# Side-chain changes at the interface between a nanobody and a Thermus HypC-family chaperone

The target surface covered by the binder combined a hydrophobic patch of leucine, valine, phenylalanine and methionine side chains with a more polar stretch bearing histidine, asparagine and aspartate. It belonged to a HypC/HybG/HupF family hydrogenase formation chaperone from Thermus, and the binder was a 113-residue nanobody (VHH). All structures and outcomes below came from computational prediction, not from laboratory measurement.

Target sequence: MCLAIPGRIVELLDENDHFAVVEVAGVRRKINVDLLKQEGVRPGDWVLIHVGFAMSKVSEEQAQAQLRLLAMLDEEAQAVEEVQGYRFD

Starting nanobody: DVQLVESGGGLVQPGGSLRLSCAASESIAGILALAWYRQGPGEQRELVAVIFSDGSSGYADSVKGRFTISRDNAKNMVYLLMSNLRPEDTAVYYCNRDREAPWGQGTQVTVSS

Co-folded model of the target and the binder:
Amino acid sequence: MCLAIPGRIVELLDENDHFAVVEVAGVRRKINVDLLKQEGVRPGDWVLIHVGFAMSKVSEEQAQAQLRLLAMLDEEAQAVEEVQGYRFD
Amino acid sequence: DVQLVESGGGLVQPGGSLRLSCAASESIAGILALAWYRQGPGEQRELVAVIFSDGSSGYADSVKGRFTISRDNAKNMVYLLMSNLRPEDTAVYYCNRDREAPWGQGTQVTVSS
């Protein structure tokens, strides 16, 4: 099961809104937004991304909370790696 | 190039059910996303459902709870089980991979009393 990652819509790529440029962790990617066509998406909206598809819209609060959680997990992994790197007999 | 061939369409009454099939010319085991689309009269082609290689799926709001997408990697098949069909589900249905493969001829589904 792959982790869904929040991203922010930067621009729409075609007149029927099938693809969008989404910023994900500071990097821009082309994302299929077909699942959200009825609801609609606009630049500035936050979405959860799985395998190149925007799966749902989320609030900015939910997106930021998810981003903080991901950052916290990365910091914990880094801290464990530093302890292991300094451990010598 | 993978070729995808749709079948299983037909005439059905409102409230009825139908199962569409999508046969692939190559193994689909390595294809990360496969999807069903539809195009009604005078309308743009729209996504209906997507299924990922990890078994997760997504649905357009208009079909949630009524349609089920599935894949059978051993048979190189993708299916769309449609239940509680409505007149607005009338369309030509297509199978594709994120709009990137050539479109097939599609299969007509007509929901009419």

Residues were numbered sequentially along each chain, not by an antibody scheme. In the starting model, binder V50 and F52 in CDR2 covered the hydrophobic patch (target L35, V51, F53 and M55), joined by L32 and A33 from CDR1. Binder D98 and R99 in CDR3 met target H18, F19, N32 and D34. Each variant was built from, and compared with, the best design up to that point, termed the working design. Changes were carried forward only where stated.

## CDR2 and CDR3 around the hydrophobic patch

D54I, in CDR2, was predicted to impair binding. The aspartate had formed a hydrogen bond with target H50, whereas isoleucine could only rest against that residue. Binder A33 also lost its contact with target F53. The histidine appeared to be better served by a polar partner than by nonpolar contact alone.

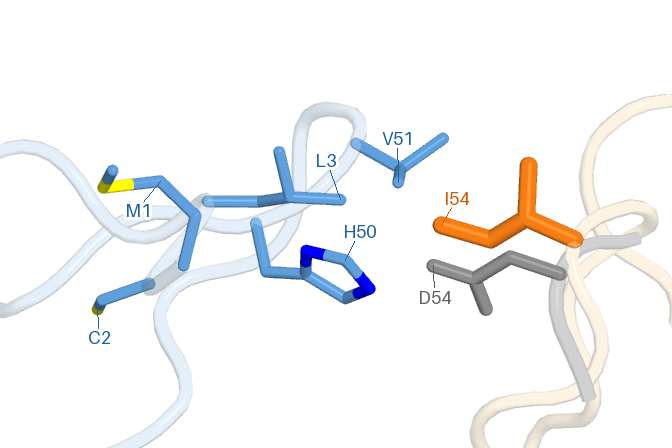
D54I near target H50 and V51, with the old side chain in gray, the new one in orange and target residues in blue. In every panel, a dashed line is a polar contact in that particular model; the description keeps to bonds found in a majority of the models.

For D98V, in CDR3, the predicted effect was strongly negative. The aspartate had lain against target F19, N32 and F53 and was hydrogen-bonded to N32. With valine, the nanobody could not be placed reliably, so no new contacts could be described. A branched side chain unable to form hydrogen bonds was plausibly a poor match for this partly polar site.

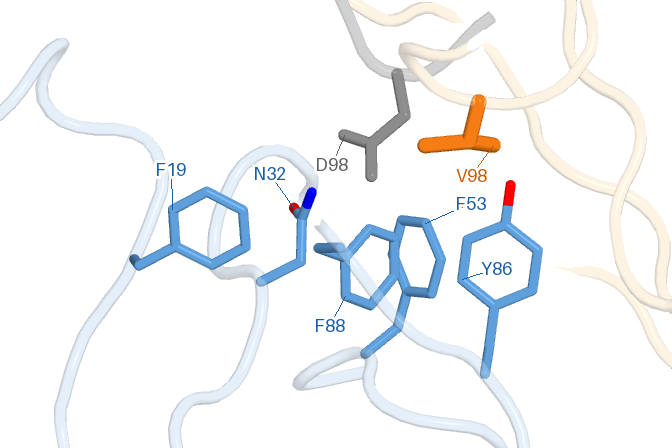
The D98V change, shown with target F19, N32 and F53.

With G58D, in CDR2, the modelled interface deteriorated. Glycine had only grazed target L35 and M55, and aspartate made fuller contact with both. That contact brought a carboxylate against two nonpolar side chains, which probably offered little compensation for the water it had to shed.

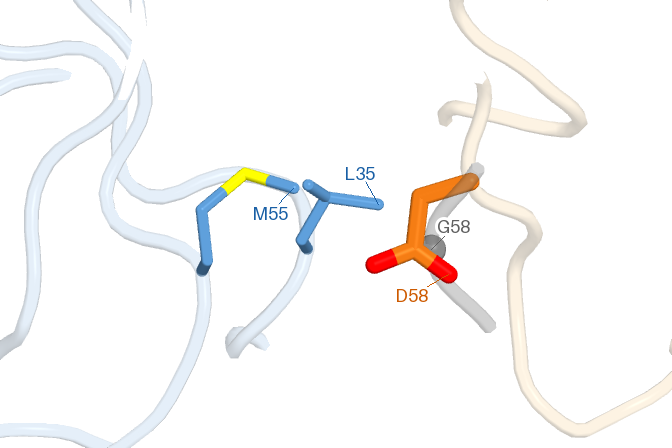
G58D beside target L35 and M55.

## CDR1 and CDR2 at target V51

L32E, in CDR1, was predicted to improve binding and entered the working design. Leucine had rested on target V51, which glutamate scarcely reached. Elsewhere, binder D61 gained contact with target Q38 and binder E100 with target F19, while binder A33 drew away from target F53 and binder D98 lost its hydrogen bond and packing with target N32. These mixed shifts did not clearly explain the gain, although a hydrophobic residue was evidently dispensable at this position.

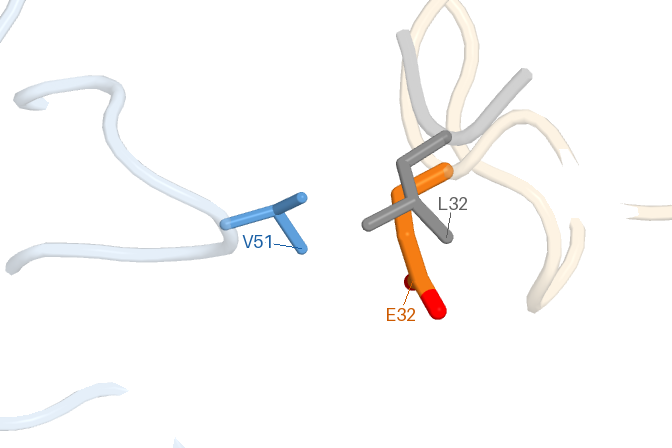
L32E next to target V51.

The CDR2 change F52W had a negative predicted effect. Phenylalanine had fitted against target H50, V51, F53 and M55. Tryptophan kept most of this packing but exchanged the contact with V51 for a hydrogen bond to its backbone. Binder D98 recovered its bond to target N32, while binder Q44 and E100 lost their packing with target N16 and F19, respectively. The larger ring may have shifted the nanobody at a cost that the added hydrogen bonds did not repay.

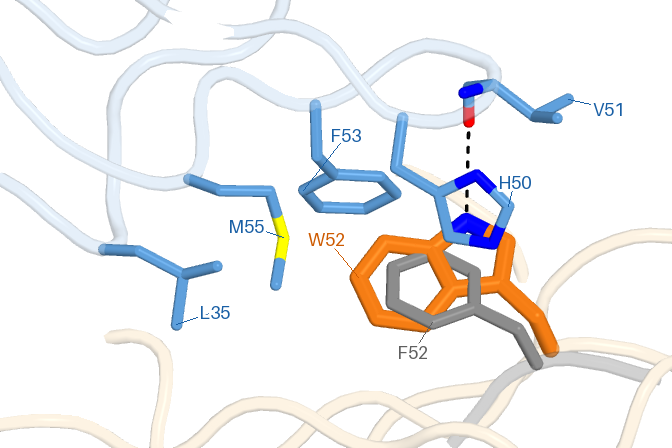
F52W among target L35, H50, V51, F53 and M55.

## The CDR3 salt bridge to target D34

The modelled interface deteriorated with R99H. Arginine had lain along target H18, F19 and D34, forming a salt bridge with the aspartate. Histidine engaged only H18, through packing and a hydrogen bond, and binder D61 left target Q38 and sat near the like-charged target E39. Being shorter and mostly neutral, histidine was probably unable to replace the long reach of arginine to D34.

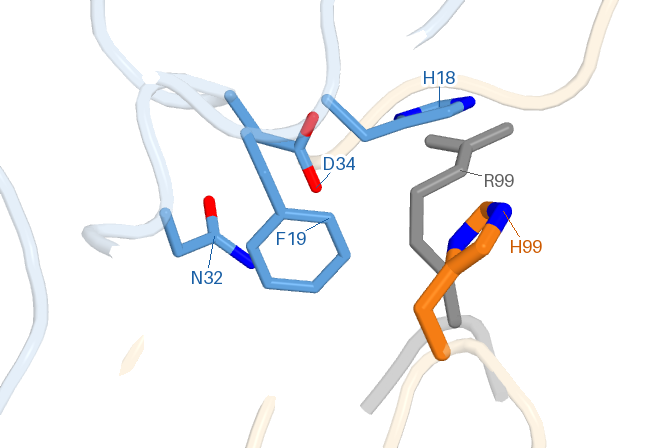
R99H with target H18, F19, N32 and D34.

## Side chains facing target L35, F53 and M55

A33K + S57R, spanning CDR1 and CDR2, was predicted to impair binding. Alanine had made only marginal contact with target V51 and F53, and lysine settled against F53. Arginine, like the serine it replaced, merely brushed target M55. Binder R99 and E100 both lost contact with target F19. Neither added positive charge found an acidic partner on the target, a possible cause, but the effects of the two changes could not be separated.

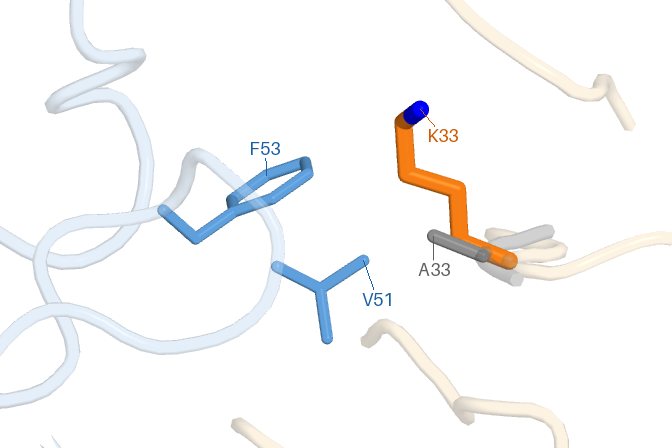
The A33K change near target V51 and F53.

For V50F + F52L, both in CDR2, the predicted effect was large and negative. Binder V50 had contacted target F53, and binder F52 had spanned target H50, V51, F53 and M55. No dependable binding arrangement emerged for the variant. Moving the aromatic ring between these positions preserved their hydrophobic character, which suggested that shape mattered as well, though this variant alone did not show which change was responsible.

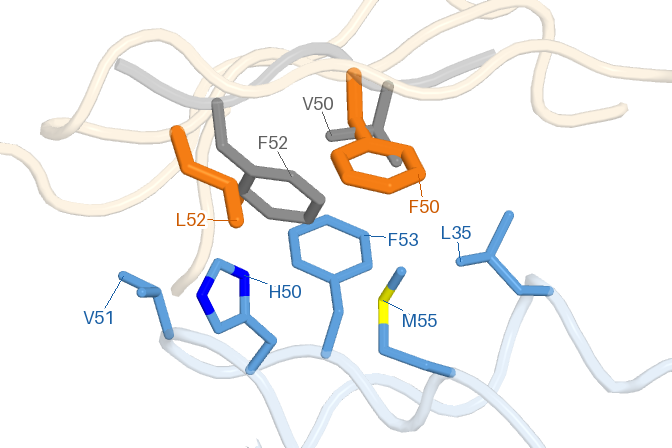
V50F + F52L with target L35, H50, V51, F53 and M55.

G58S, in CDR2, was predicted to impair binding. Serine pressed against target L35, where glycine had only skimmed L35 and M55. Binder A33 and D98 regained contacts with target F53 and N32, respectively, but binder E100 lost target F19. Since both serine and aspartate fared worse than glycine, this position may have offered too little room, or too nonpolar a setting, for a polar side chain.

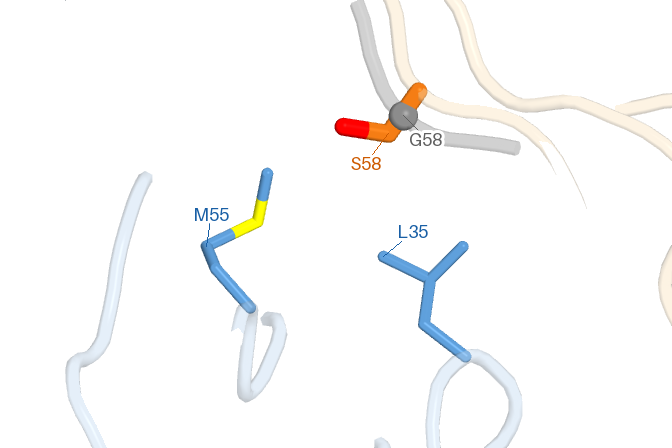
G58S alongside target L35 and M55.

## CDR3 over target F19 and N32

With E100D, the modelled interface improved, and the change joined L32E in the working design. Glutamate had contacted target F19 and formed a salt bridge with target K30, whereas aspartate had no persistent contact with the target. However, nearby binder D98 now packed against target N32 and F53 and was again hydrogen-bonded to N32. Shortening the side chain may have let CDR3 seat more favorably, outweighing the loss of a salt bridge.

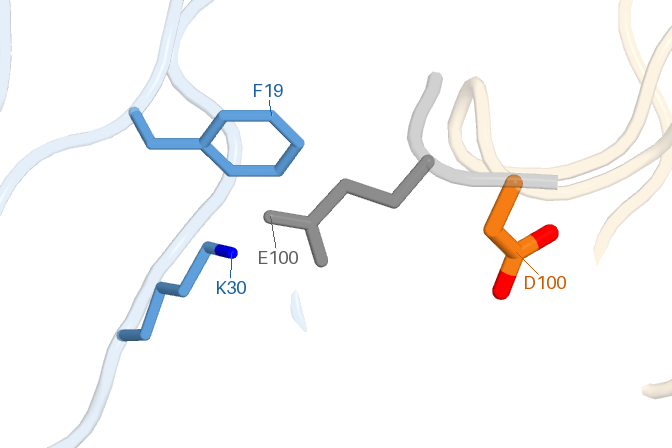
E100D shown with target F19 and K30.

Y59L + R99T, in CDR2 and CDR3, had a negative predicted effect. Binder position 59 remained at the fringe of target L35 with either residue. Arginine had supplied a hydrogen bond to target H18, packing against H18 and F19, and the salt bridge to D34, all of which gave way to glancing contact with threonine. Binder D98 also lost its hold on target N32 and F53. The contacts pointed toward R99T, but that change was not tested alone.

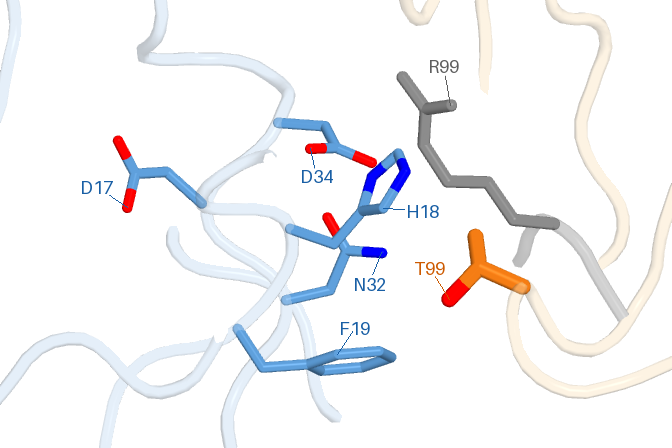
The R99T change near target H18, F19 and D34.

The CDR3 change D98S was predicted to impair binding. Aspartate had contacted target F19, N32 and F53, with a hydrogen bond to N32, while serine maintained no stable contact. Although polar, serine was probably too short to reach the same partners. The penalty was smaller than that seen for valine in the starting design.

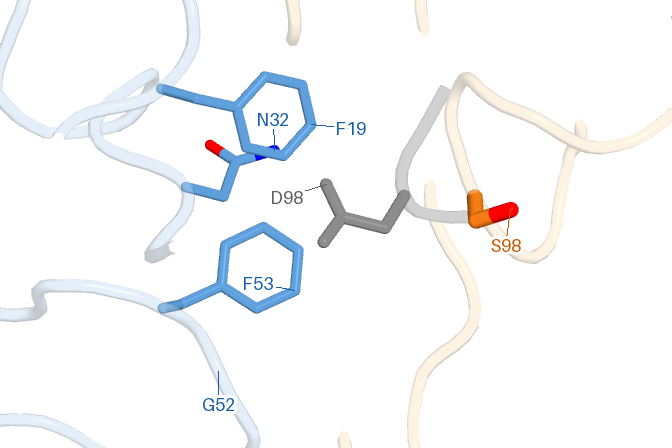
D98S with target F19, N32, G52 and F53.

## CDR2 packing and the accompanying CDR3 contacts

The modelled interface deteriorated sharply with F52L alone. In place of a complex with the phenylalanine ring lying across target H50, V51, F53 and M55, the prediction gave no trustworthy placement of the nanobody. This change could therefore have been enough to account for the earlier V50F + F52L result. Taken with tryptophan, it suggested that the site favored a flat aromatic ring of about the size of phenylalanine.

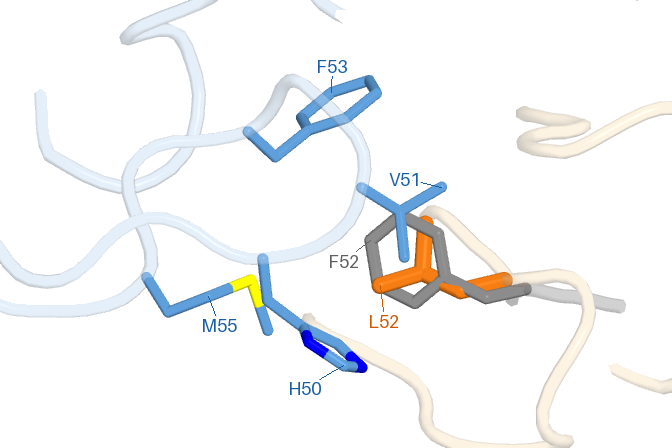
F52L beside target H50, V51, F53 and M55.

V50L + R99K was predicted to impair binding severely. Leucine retained the contacts of valine with target L35 and F53. Lysine kept none of the interactions of arginine with target H18, F19 and D34, and binder D98 disengaged from target N32 and F53, although binder S62 gained a hydrogen bond to target Q38. Positive charge alone thus appeared insufficient to reproduce the contacts of the flat guanidinium group, but the extra bulk of leucine may also have contributed to the outcome.

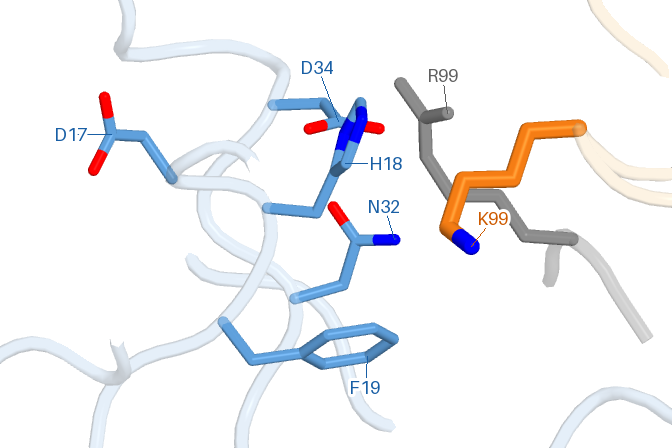
The R99K change with target H18, F19, N32 and D34.

For S57L, in CDR2, the predicted effect was essentially neutral, and the working design kept serine. Both residues made only slight contact with target M55. The side chain probably lay too far outside the interface for added hydrophobicity to matter.

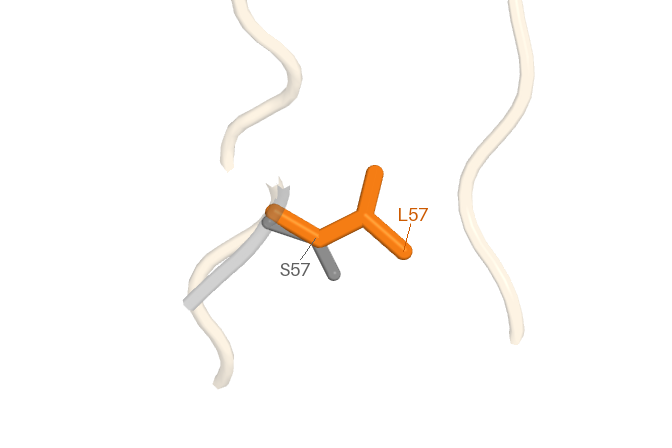
S57L, with no target residue close enough to be drawn.

V50G, also in CDR2, had a strongly negative predicted effect. Valine had bridged target L35 and F53, and without it the position of the nanobody became uncertain. Removing the side chain probably left a gap over the hydrophobic patch, and glycine may also have loosened the backbone leading to binder F52.

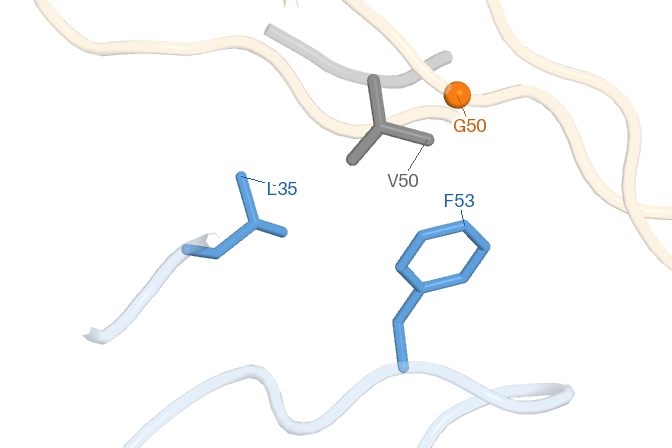
V50G near target L35 and F53.

## Polar contacts from CDR1 and CDR3

E32D + D98N was predicted to improve binding, and both changes were kept. At binder position 32, glutamate had by this stage come to rest against target V51, and aspartate preserved that contact while adding a hydrogen bond to target Q84. At binder position 98, asparagine retained the hydrogen bond to target N32 and the contact with F53, but no longer packed against F19 or N32. Binder V50 lost contact with target L35, and binder S56 lost its hydrogen bond to target H50. The new bond to Q84, or the removal of a charge beside an aromatic ring, could have supplied the benefit, but neither change was tested separately.

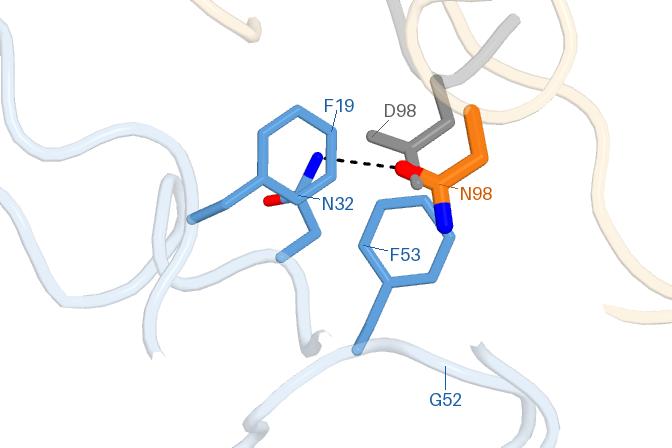
The D98N change with target F19, N32, G52 and F53.

## The interface as a whole

The best design overall carried L32D + D98N + E100D relative to the starting nanobody. It was predicted to bind far better than the start, and its interface was modelled with confidence.

Final nanobody: DVQLVESGGGLVQPGGSLRLSCAASESIAGIDALAWYRQGPGEQRELVAVIFSDGSSGYADSVKGRFTISRDNAKNMVYLLMSNLRPEDTAVYYCNRNRDAPWGQGTQVTVSS

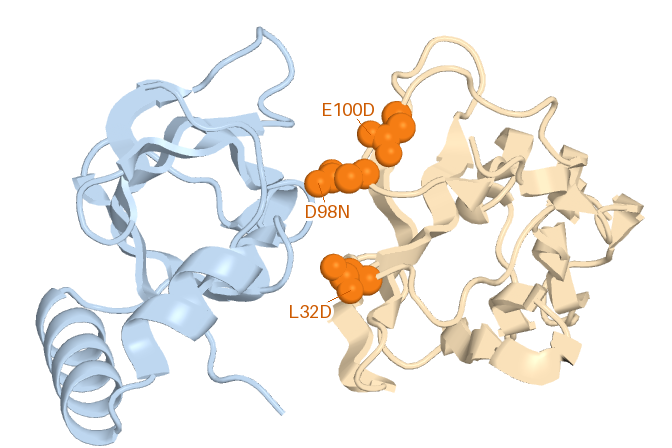
The whole final complex, with the target in pale blue, the binder in pale orange and the side chains that differ from the start as orange spheres.

Against this target, the predictions favored a closely fitted hydrophobic center in CDR2. Phenylalanine at binder position 52 covered target H50, V51, F53 and M55, supported by valine at binder position 50 over target F53. Nearby, aspartate at binder position 54 was preferred to isoleucine as a partner for target H50, and glycine at position 58 was preferred to either polar replacement. Binder position 57 tolerated leucine without benefit.

In CDR3, the predictions favored arginine at position 99, reaching target H18, F19 and D34, and asparagine or aspartate at position 98 to hydrogen-bond with target N32. Aspartate did better than glutamate at binder position 100 despite lacking a steady contact of its own. In CDR1, an acidic residue at position 32 did better than leucine.

The changes to avoid, by these predictions, were enlarging or removing the ring of binder F52, stripping the side chain from V50, and placing valine or serine at position 98. Every variant that replaced binder R99 also fared worse, as did the paired addition of positive charges at binder positions 33 and 57.